# A helical minibinder against a galactitol-specific IIB component

The binder covers a largely nonpolar surface on the putative galactitol-specific IIB component of a PTS system from the Terrabacteria group. Short stretches of helix, strand and loop form this surface, with a serine- and threonine-rich segment at one edge and polar side chains at the other. The 84-residue binder lays its first two helices across it.

Target sequence: MKKCKILCVCGSGTVSSAMVAGKITEQLNERGWEVHAVETSPNGVETALSGDTYDLIACVSPVYQDFGIPKVNAVGMLTGMSENQVIEECLKILDNK

Starting binder: SRRSWRLFLMIIEEMEEEFLWFLEEEEKKNGGSFDFSDEEILEIVKNFFNNFKDILKRLGFSEEEIKEMYDILTRRVIERYRNR

Predicted complex (target, then binder):
Amino acid sequence: MKKCKILCVCGSGTVSSAMVAGKITEQLNERGWEVHAVETSPNGVETALSGDTYDLIACVSPVYQDFGIPKVNAVGMLTGMSENQVIEECLKILDNK
Amino acid sequence: SRRSWRLFLMIIEEMEEEFLWFLEEEEKKNGGSFDFSDEEILEIVKNFFNNFKDILKRLGFSEEEIKEMYDILTRRVIERYRNR
């Protein structure tokens, strides 16, 4: 399987980022990707990025600063209305890495 | 319990902000010409909440508390979306 690392960000570090990380991992696994997902809050993003290399940032809360890493709005994984669209965006980023 | 109430409020506030951000981003994809109806918001909030239901039960929230969370979230999202 191909490997990727994803940083998942929610506002207060509650259950939202854990749920999105699990759902994205599950869907990307079905597409041949082994996913290492790390969870943080917006305040923790810079620290997480200084400590490792990430392929994309899956946002459940806005991350306004540009860190040079592609950002995907991942709230659609929770709403159920845009799950396929979120996964397609992730795959476009990952297929071009 | 007292801790469950604080967690209840934190979850509601976080979901509300995430949901409003989702709606804003969906409008941008449509060039800002799209506006969600109350019925569309209700359906989207229902789907959003269904994704959280199992986690909320594992955190110890009763069915009655989960229904209250859904009602509160729905009302707050519609009100804030209409007043954005």

All structures and effects described here are computed, not measured. Mutations are always in the binder, and each variant is built on and compared with the current lead, initially the starting design.

## The patch around target Leu78 and Thr79

Variant 1 combines p.Asn47Ile and p.Asn51Phe in helix 2. Asn47 grazes target Leu78 and Thr79, while Asn51 rests on Met19 and Leu78 and hydrogen-bonds to Lys23 and the Leu78 backbone. Placed in the current lead, the pair shifts predicted binding unfavorably. No reliable pose emerges, possibly because phenylalanine cannot supply those hydrogen bonds.

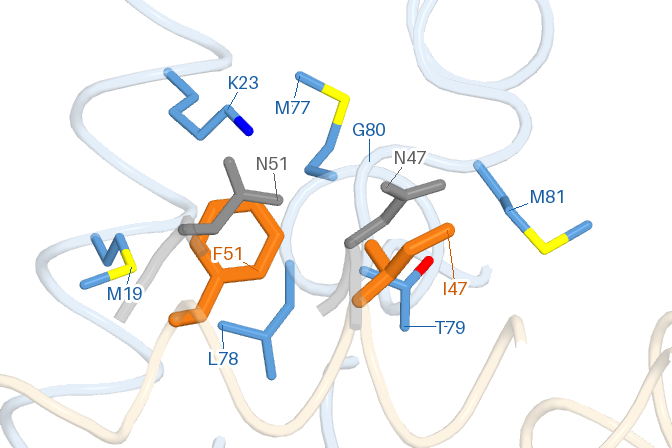
Binder p.Asn51Phe and p.Asn47Ile near target Met19, Lys23, Leu78 and Thr79, with old side chains gray, new ones orange and target residues blue. Each close-up shows one of several predicted models, with close polar atoms joined by dashes; the text counts only contacts that most of the models share.

Variant 2 carries p.Phe19Gln and p.Phe48Trp. Phe19 in helix 1 only brushes target Thr79; Phe48 in helix 2 lies against Leu78 and Thr79. For this binder, the pair is predicted to be about neutral, so the lead stays. Gln19 finds no lasting partner. Trp48 adds target Val75, but binder Asn51 stops packing against Leu78, which may offset the gain.

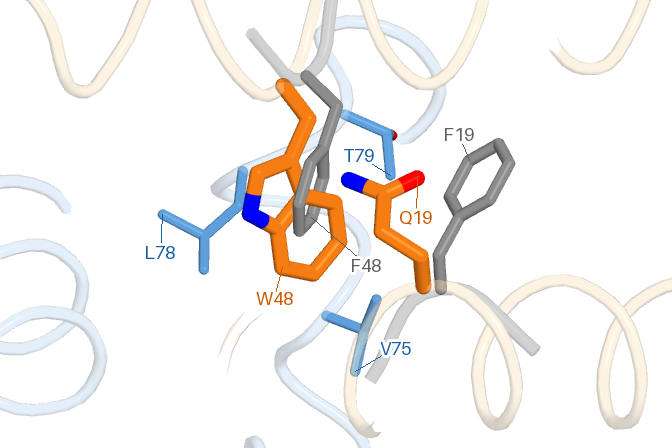
Binder p.Phe48Trp and p.Phe19Gln beside target Val75, Leu78 and Thr79.

Variant 3 brings p.Glu18Gln and p.Phe22Asn to helix 1. Glu18 hydrogen-bonds to target Ser16 and touches Val60, and Phe22 covers Val75, Gly76, Thr79 and Met81. In silico, these mutations should lower affinity. The placement becomes uncertain; a small amide is probably poor cover for that nonpolar patch, and the lost charge may also matter.

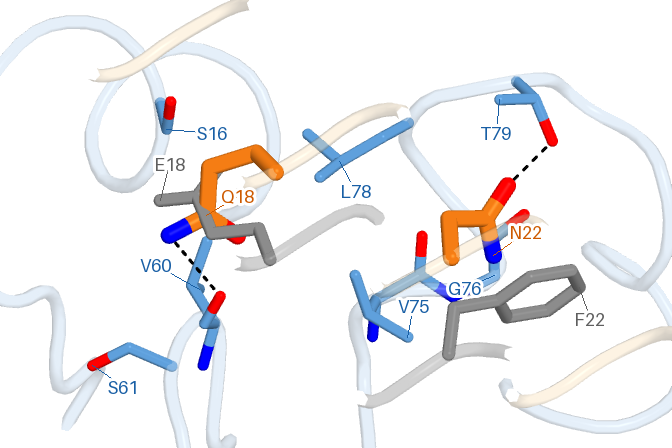
Binder p.Glu18Gln and p.Phe22Asn with target Ser16, Val60, Val75 and Thr79.

Variant 4 pairs p.Phe48Trp with p.Asn51Met, altering two residues that lean on target Leu78. Predicted affinity decreases, and the complex is poorly defined. Since Trp48 is tolerated in variant 2, suspicion falls on methionine, which lacks the hydrogen-bonding amide of Asn51.

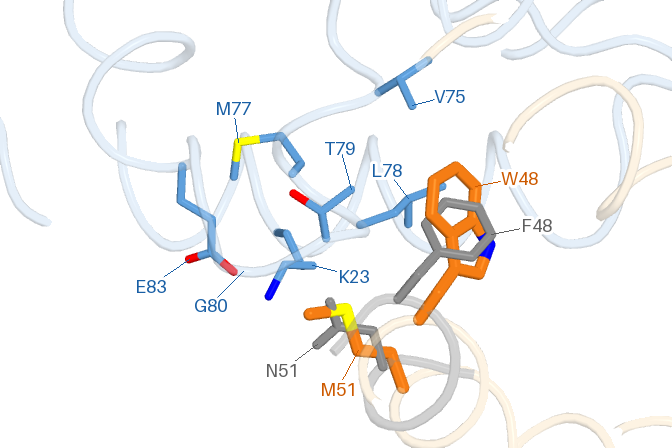
Binder p.Asn51Met and p.Phe48Trp near target Lys23, Leu78 and Thr79.

## The polar edges

Variant 5 introduces p.Lys29Glu and p.Asn51Gln. Lys29 in helix 1 hydrogen-bonds to target Gln85, and Asn51 to Lys23 and the Leu78 backbone. This variant is predicted to bind less tightly than the current lead, and it has no dependable pose. Glutamine may be too long to reproduce the asparagine's geometry, and Glu29 may be repelled by target Glu89.

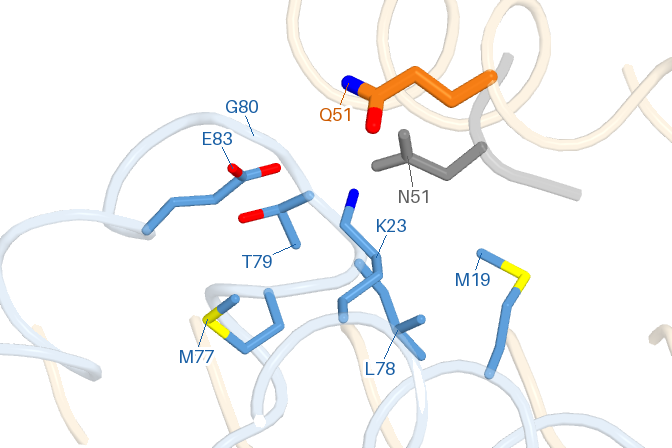
Binder p.Asn51Gln, laid onto the earlier design's pose, near target Met19, Lys23 and Leu78.

Variant 6 makes p.Glu14Ile and p.Glu25Tyr in helix 1. Glu14 hydrogen-bonds to target Ser12 and Thr14, whereas Glu25 just reaches Asn73. In the current lead, they move modelled binding unfavorably. Docking is unresolved, plausibly because isoleucine offers nothing to the target's hydroxyl groups.

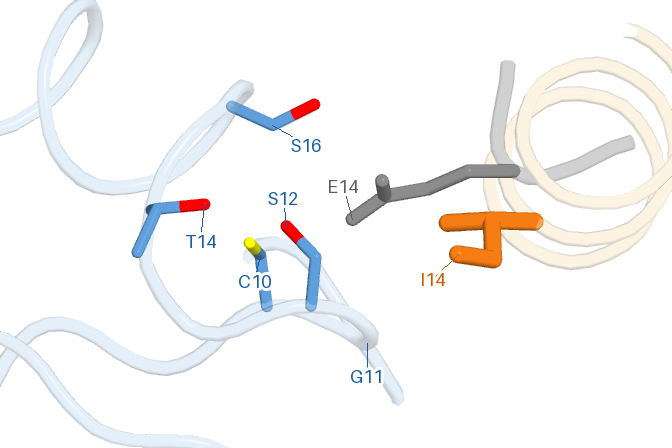
Binder p.Glu14Ile beside target Ser12, Thr14 and Ser16.

Variant 7 has p.Phe48Leu and p.Asn51Glu, replacing the ring on target Leu78 and Thr79 and the amide bonded to Lys23 and Leu78. The pair is expected to hinder binding, and no clear complex forms in the model. Glutamate might suit target Lys23, but it cannot donate a hydrogen bond to a backbone carbonyl.

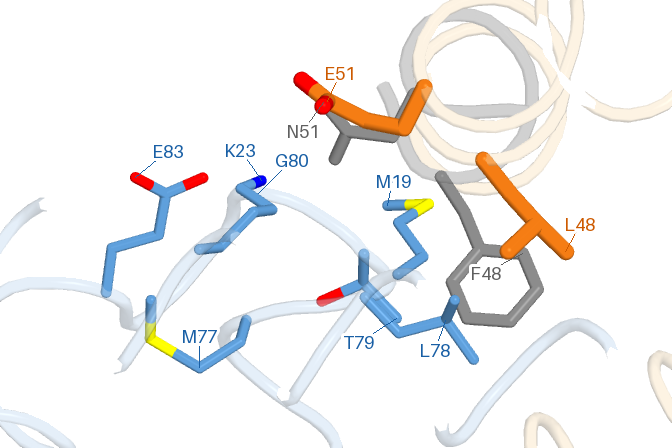
Binder p.Asn51Glu and p.Phe48Leu near target Lys23, Leu78 and Thr79.

Variant 8 tries p.Phe48Leu with p.Asn51Trp, at the same two contacts with target Leu78. In silico, this should reduce affinity. The pose is again unreliable. An indole may be too bulky for the asparagine's site, though Leu48, shared with variant 7, could contribute to both results.

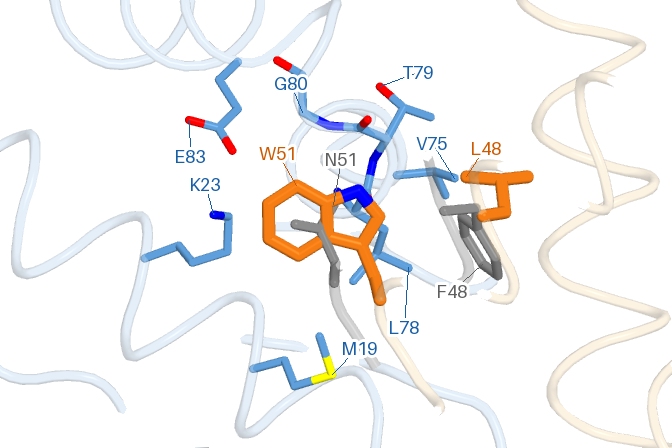
Binder p.Asn51Trp and p.Phe48Leu near target Met19, Lys23, Leu78 and Thr79.

Variant 9 combines p.Glu14Val and p.Glu26Arg in helix 1. Glu14 bonds to target Ser12 and Thr14, and Glu26 skims Ser82. With these mutations, computed affinity falls and the binder has no settled position. Like isoleucine, valine removes the hydrogen bonds and is less comfortable in a helix, either of which could matter.

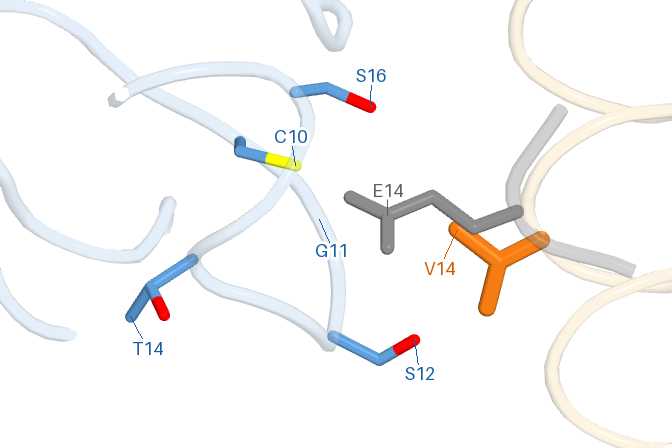
Binder p.Glu14Val beside target Ser12, Thr14 and Ser16.

## The aromatic contacts

Variant 10 carries p.Trp21Phe and p.Phe22Ile. Trp21 in helix 1 spans target Cys59, Val60, Ser61, Pro62, Asn73 and Val75, and Phe22 continues across Gly76, Thr79 and Met81. The variant is modelled as binding less tightly than the current lead, without a trustworthy pose. Shrinking both neighbors together may leave the center underpacked.

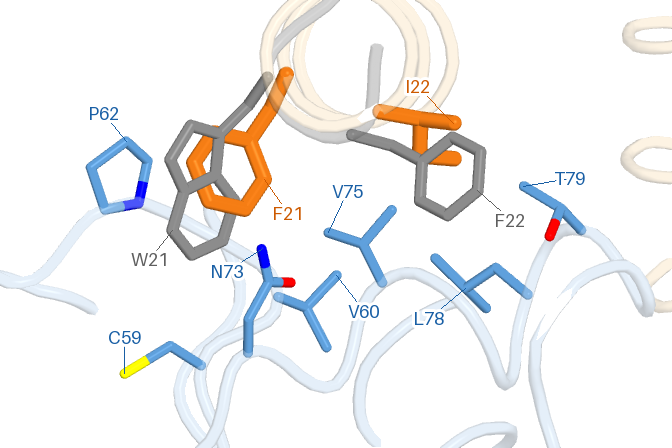
Binder p.Trp21Phe and p.Phe22Ile against target Val60, Pro62, Val75 and Thr79.

Variant 11 joins p.Trp21Phe to p.Asn51His, changing the ring beside target Pro62 and the amide at Lys23 and Leu78. Added to the current lead, they shift predicted binding unfavorably. The arrangement is uncertain. Histidine may not match the asparagine's hydrogen-bond geometry, but the two effects cannot be separated.

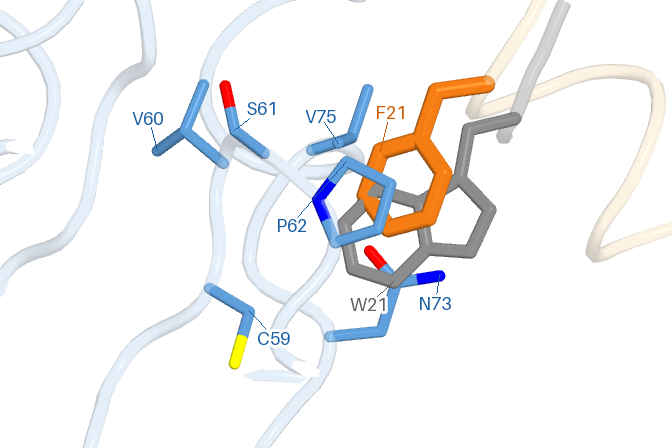
Binder p.Trp21Phe with target Cys59, Val60, Pro62, Asn73 and Val75.

Variant 12 introduces p.Phe22Met and p.Ile55Ala. Phe22 covers the patch around target Thr79 and Met81, and Ile55 in helix 2 meets Val15 and Met19. The mutations are predicted to hinder binding, and no firm pose results. Trading a flat ring for a flexible chain while truncating isoleucine probably weakens the packing of both helices on the target.

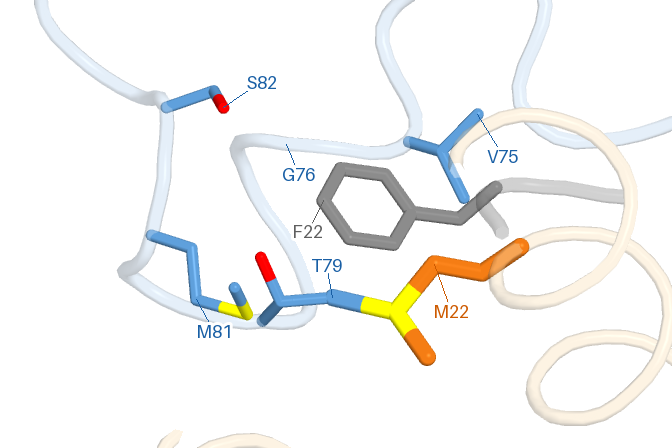
Binder p.Phe22Met near target Val75, Gly76, Thr79 and Met81.

Variant 13 makes p.Phe48Met and p.Phe52His in helix 2. Phe48 touches target Leu78 and Thr79, and Phe52 contacts Val15, Ser16, Met19 and Leu78. In silico, the pair should raise affinity, and it becomes the current lead. Met48 keeps only Thr79, His52 keeps only Leu78, and binder Asn51 loses its packing on Leu78. Meanwhile, binder Ile11 gains packing on target Val15, and Glu14 on Ser12. The smaller side chains may let helix 1 settle closer; their own contacts do not explain the gain.

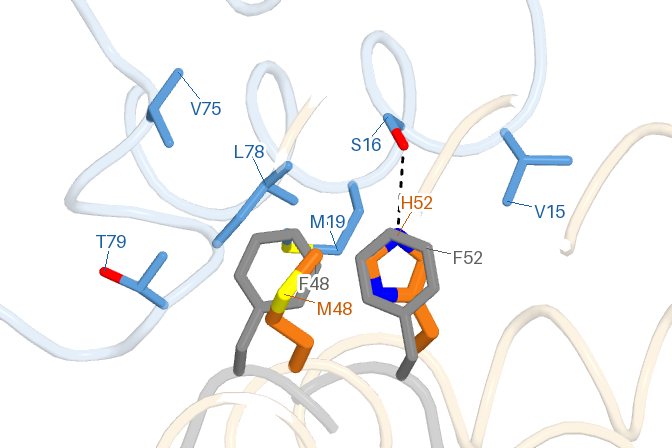
Binder p.Phe52His and p.Phe48Met near target Val15, Met19, Leu78 and Thr79.

## The surface from target Ser12 to Glu89

Variant 14 pairs p.Glu18Trp with p.Met48Glu. In the new lead, Glu18 bonds to target Ser16 and lies against Val60 and Leu78, while Met48 touches Thr79. Affinity is expected to decrease, and the binder cannot be placed with confidence. Likely costs are a bulky ring displacing a polar contact and a charge introduced beside nonpolar surface.

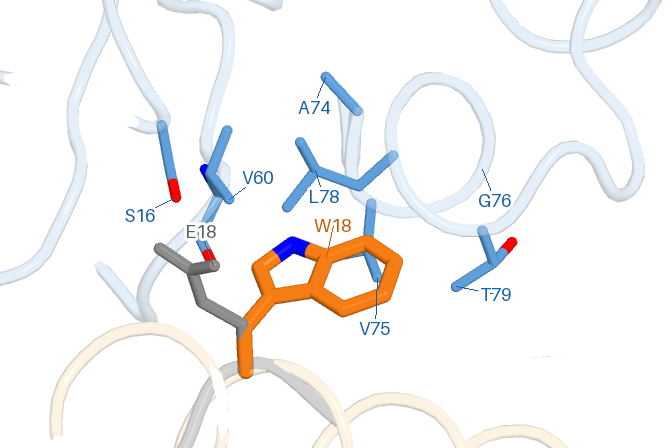
Binder p.Glu18Trp, laid onto the earlier design's pose, near target Ser16, Val60 and Leu78.

Variant 15 has p.Glu18Arg and p.Phe22Ala, replacing the carboxylate at target Ser16 and the ring over Val75, Thr79 and Met81. It is predicted to bind less tightly than the current lead. No convincing complex appears. Alanine presumably leaves a gap, and arginine may not fit where glutamate does.

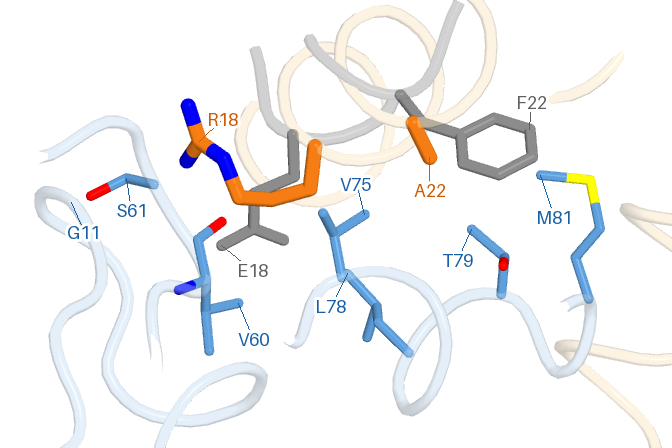
Binder p.Glu18Arg and p.Phe22Ala near target Val60, Val75, Thr79 and Met81.

Variant 16 combines p.Met15Arg and p.Trp21Phe in helix 1. Met15 has no persistent target contact, and Trp21 fills the site around target Val60, Pro62 and Asn73. Placed in the current lead, they produce a large favorable shift in predicted binding, and both are carried forward.

Arg15 hydrogen-bonds to target Ser16. Phe21 retains the tryptophan's partners and adds a backbone hydrogen bond to Asn73. Binder Glu25, Phe36 and Asn47 gain packing on target Asn73, Met81 and Thr79, respectively, while Ile11 leaves Val15 and His52 leaves Leu78. The smaller ring may allow closer seating, but Phe21 also appears in variants 10 and 11, so any benefit seems to depend on its company.

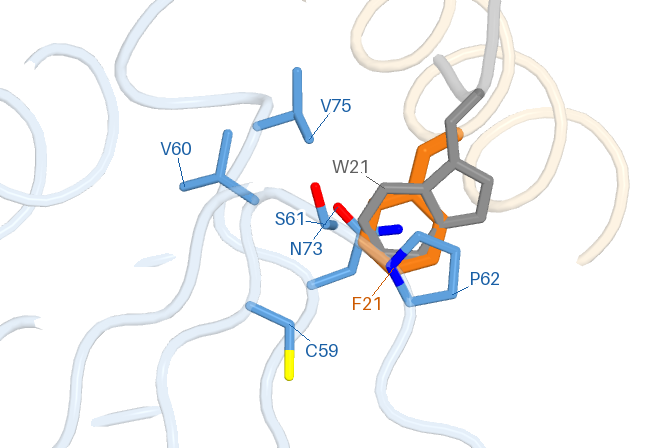
Binder p.Trp21Phe against target Cys59, Val60, Ser61, Pro62, Asn73 and Val75.

Variant 17 introduces p.Glu26Gln and p.Lys29Arg. Glu26 now hydrogen-bonds to target Ser82, and Lys29 to Gln85. For this binder, the pair is predicted to help binding, and it becomes the current lead. Gln26 bonds to Gln85, while Arg29 lies against Gln85 and forms a salt bridge with Glu89. Removing an acid and extending a base probably suits this acidic edge, even though binder Glu14 loses its contacts with target Gly11 and Phe36 leaves Met81.

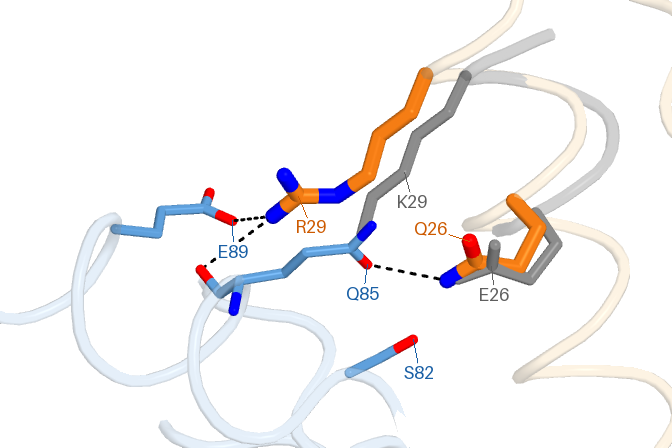
Binder p.Lys29Arg and p.Glu26Gln with target Ser82, Gln85 and Glu89.

Variant 18 carries p.Glu13Arg and p.Met48Phe. Glu13 in helix 1 has no regular target partner, and Met48 touches target Thr79. In silico, affinity should barely change, so neither is kept. Arg13 stays unengaged, while Phe48 reaches Val75, Leu78 and Thr79. More contact here brings no evident benefit, hinting that methionine itself may not account for the gain in variant 13.

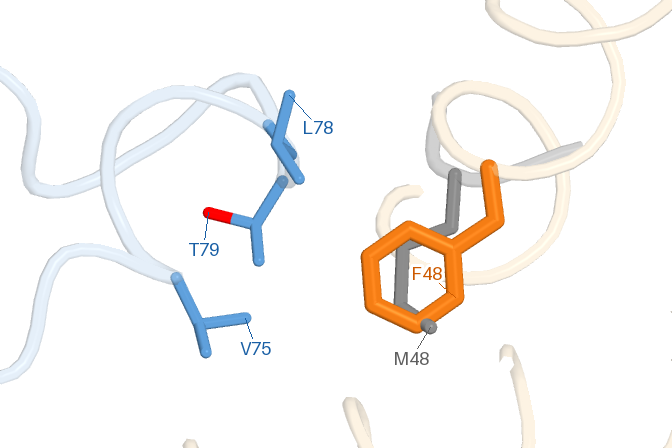
Binder p.Met48Phe beside target Val75, Leu78 and Thr79.

Variant 19 makes p.Glu14Met and p.Glu18Pro. Glu14 hydrogen-bonds to target Ser12, and Glu18 bonds to Ser16 and touches Val60. Predicted affinity drops sharply, leaving no credible pose. Both carboxylates are gone, and proline probably distorts helix 1 as well.

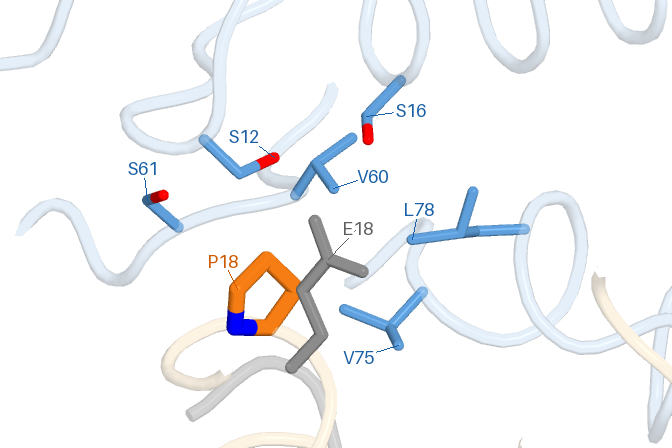
Binder p.Glu18Pro near target Ser12, Ser16 and Val60.

## The interface as a whole

The best design is variant 17, carrying p.Met15Arg, p.Trp21Phe, p.Glu26Gln, p.Lys29Arg, p.Phe48Met and p.Phe52His. Its modelled interface is confident, and it is predicted to bind far better than the start.

Final binder: SRRSWRLFLMIIEEREEEFLFFLEEQEKRNGGSFDFSDEEILEIVKNMFNNHKDILKRLGFSEEEIKEMYDILTRRVIERYRNR

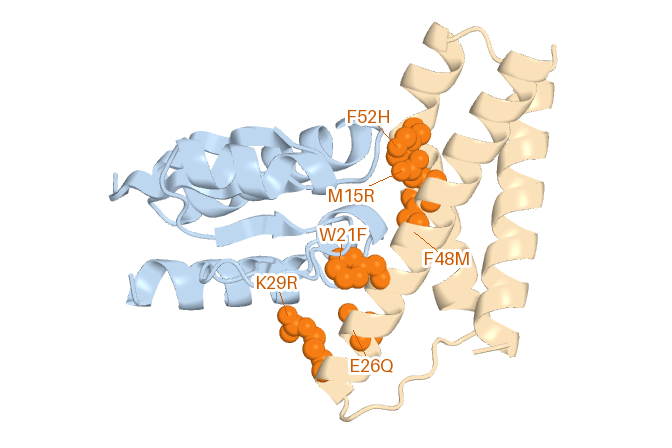
The final complex, with the target pale blue, the binder pale orange and side chains that differ from the start as orange spheres.

The predictions favor an aromatic center with polar contacts on either side. Binder Phe21 fills the site around target Val60, Pro62 and Asn73, and Phe22 covers Val75, Thr79 and Met81. At one edge, binder Glu14 hydrogen-bonds to target Ser12, and Arg15 and Glu18 to Ser16. At the other, a neutral amide at binder position 26 and arginine at 29 suit target Gln85 and Glu89, although binder Glu25 remains close to the like charge of Glu89.

On helix 2, they favor Asn47 and Asn51 bonding to the backbone of target Thr79 and Leu78, Ile44 against Thr79 and Met81, and His52 and Ile55 against Val15. Position 48 accepts methionine or an aromatic ring, depending on context.

The predictions argue against replacing binder Glu14, Glu18, Phe22 or Asn51, and against acids at 29 or 48 or proline within helix 1. Every variant with such a change fares worse, but each carries two mutations, so these preferences remain inferences.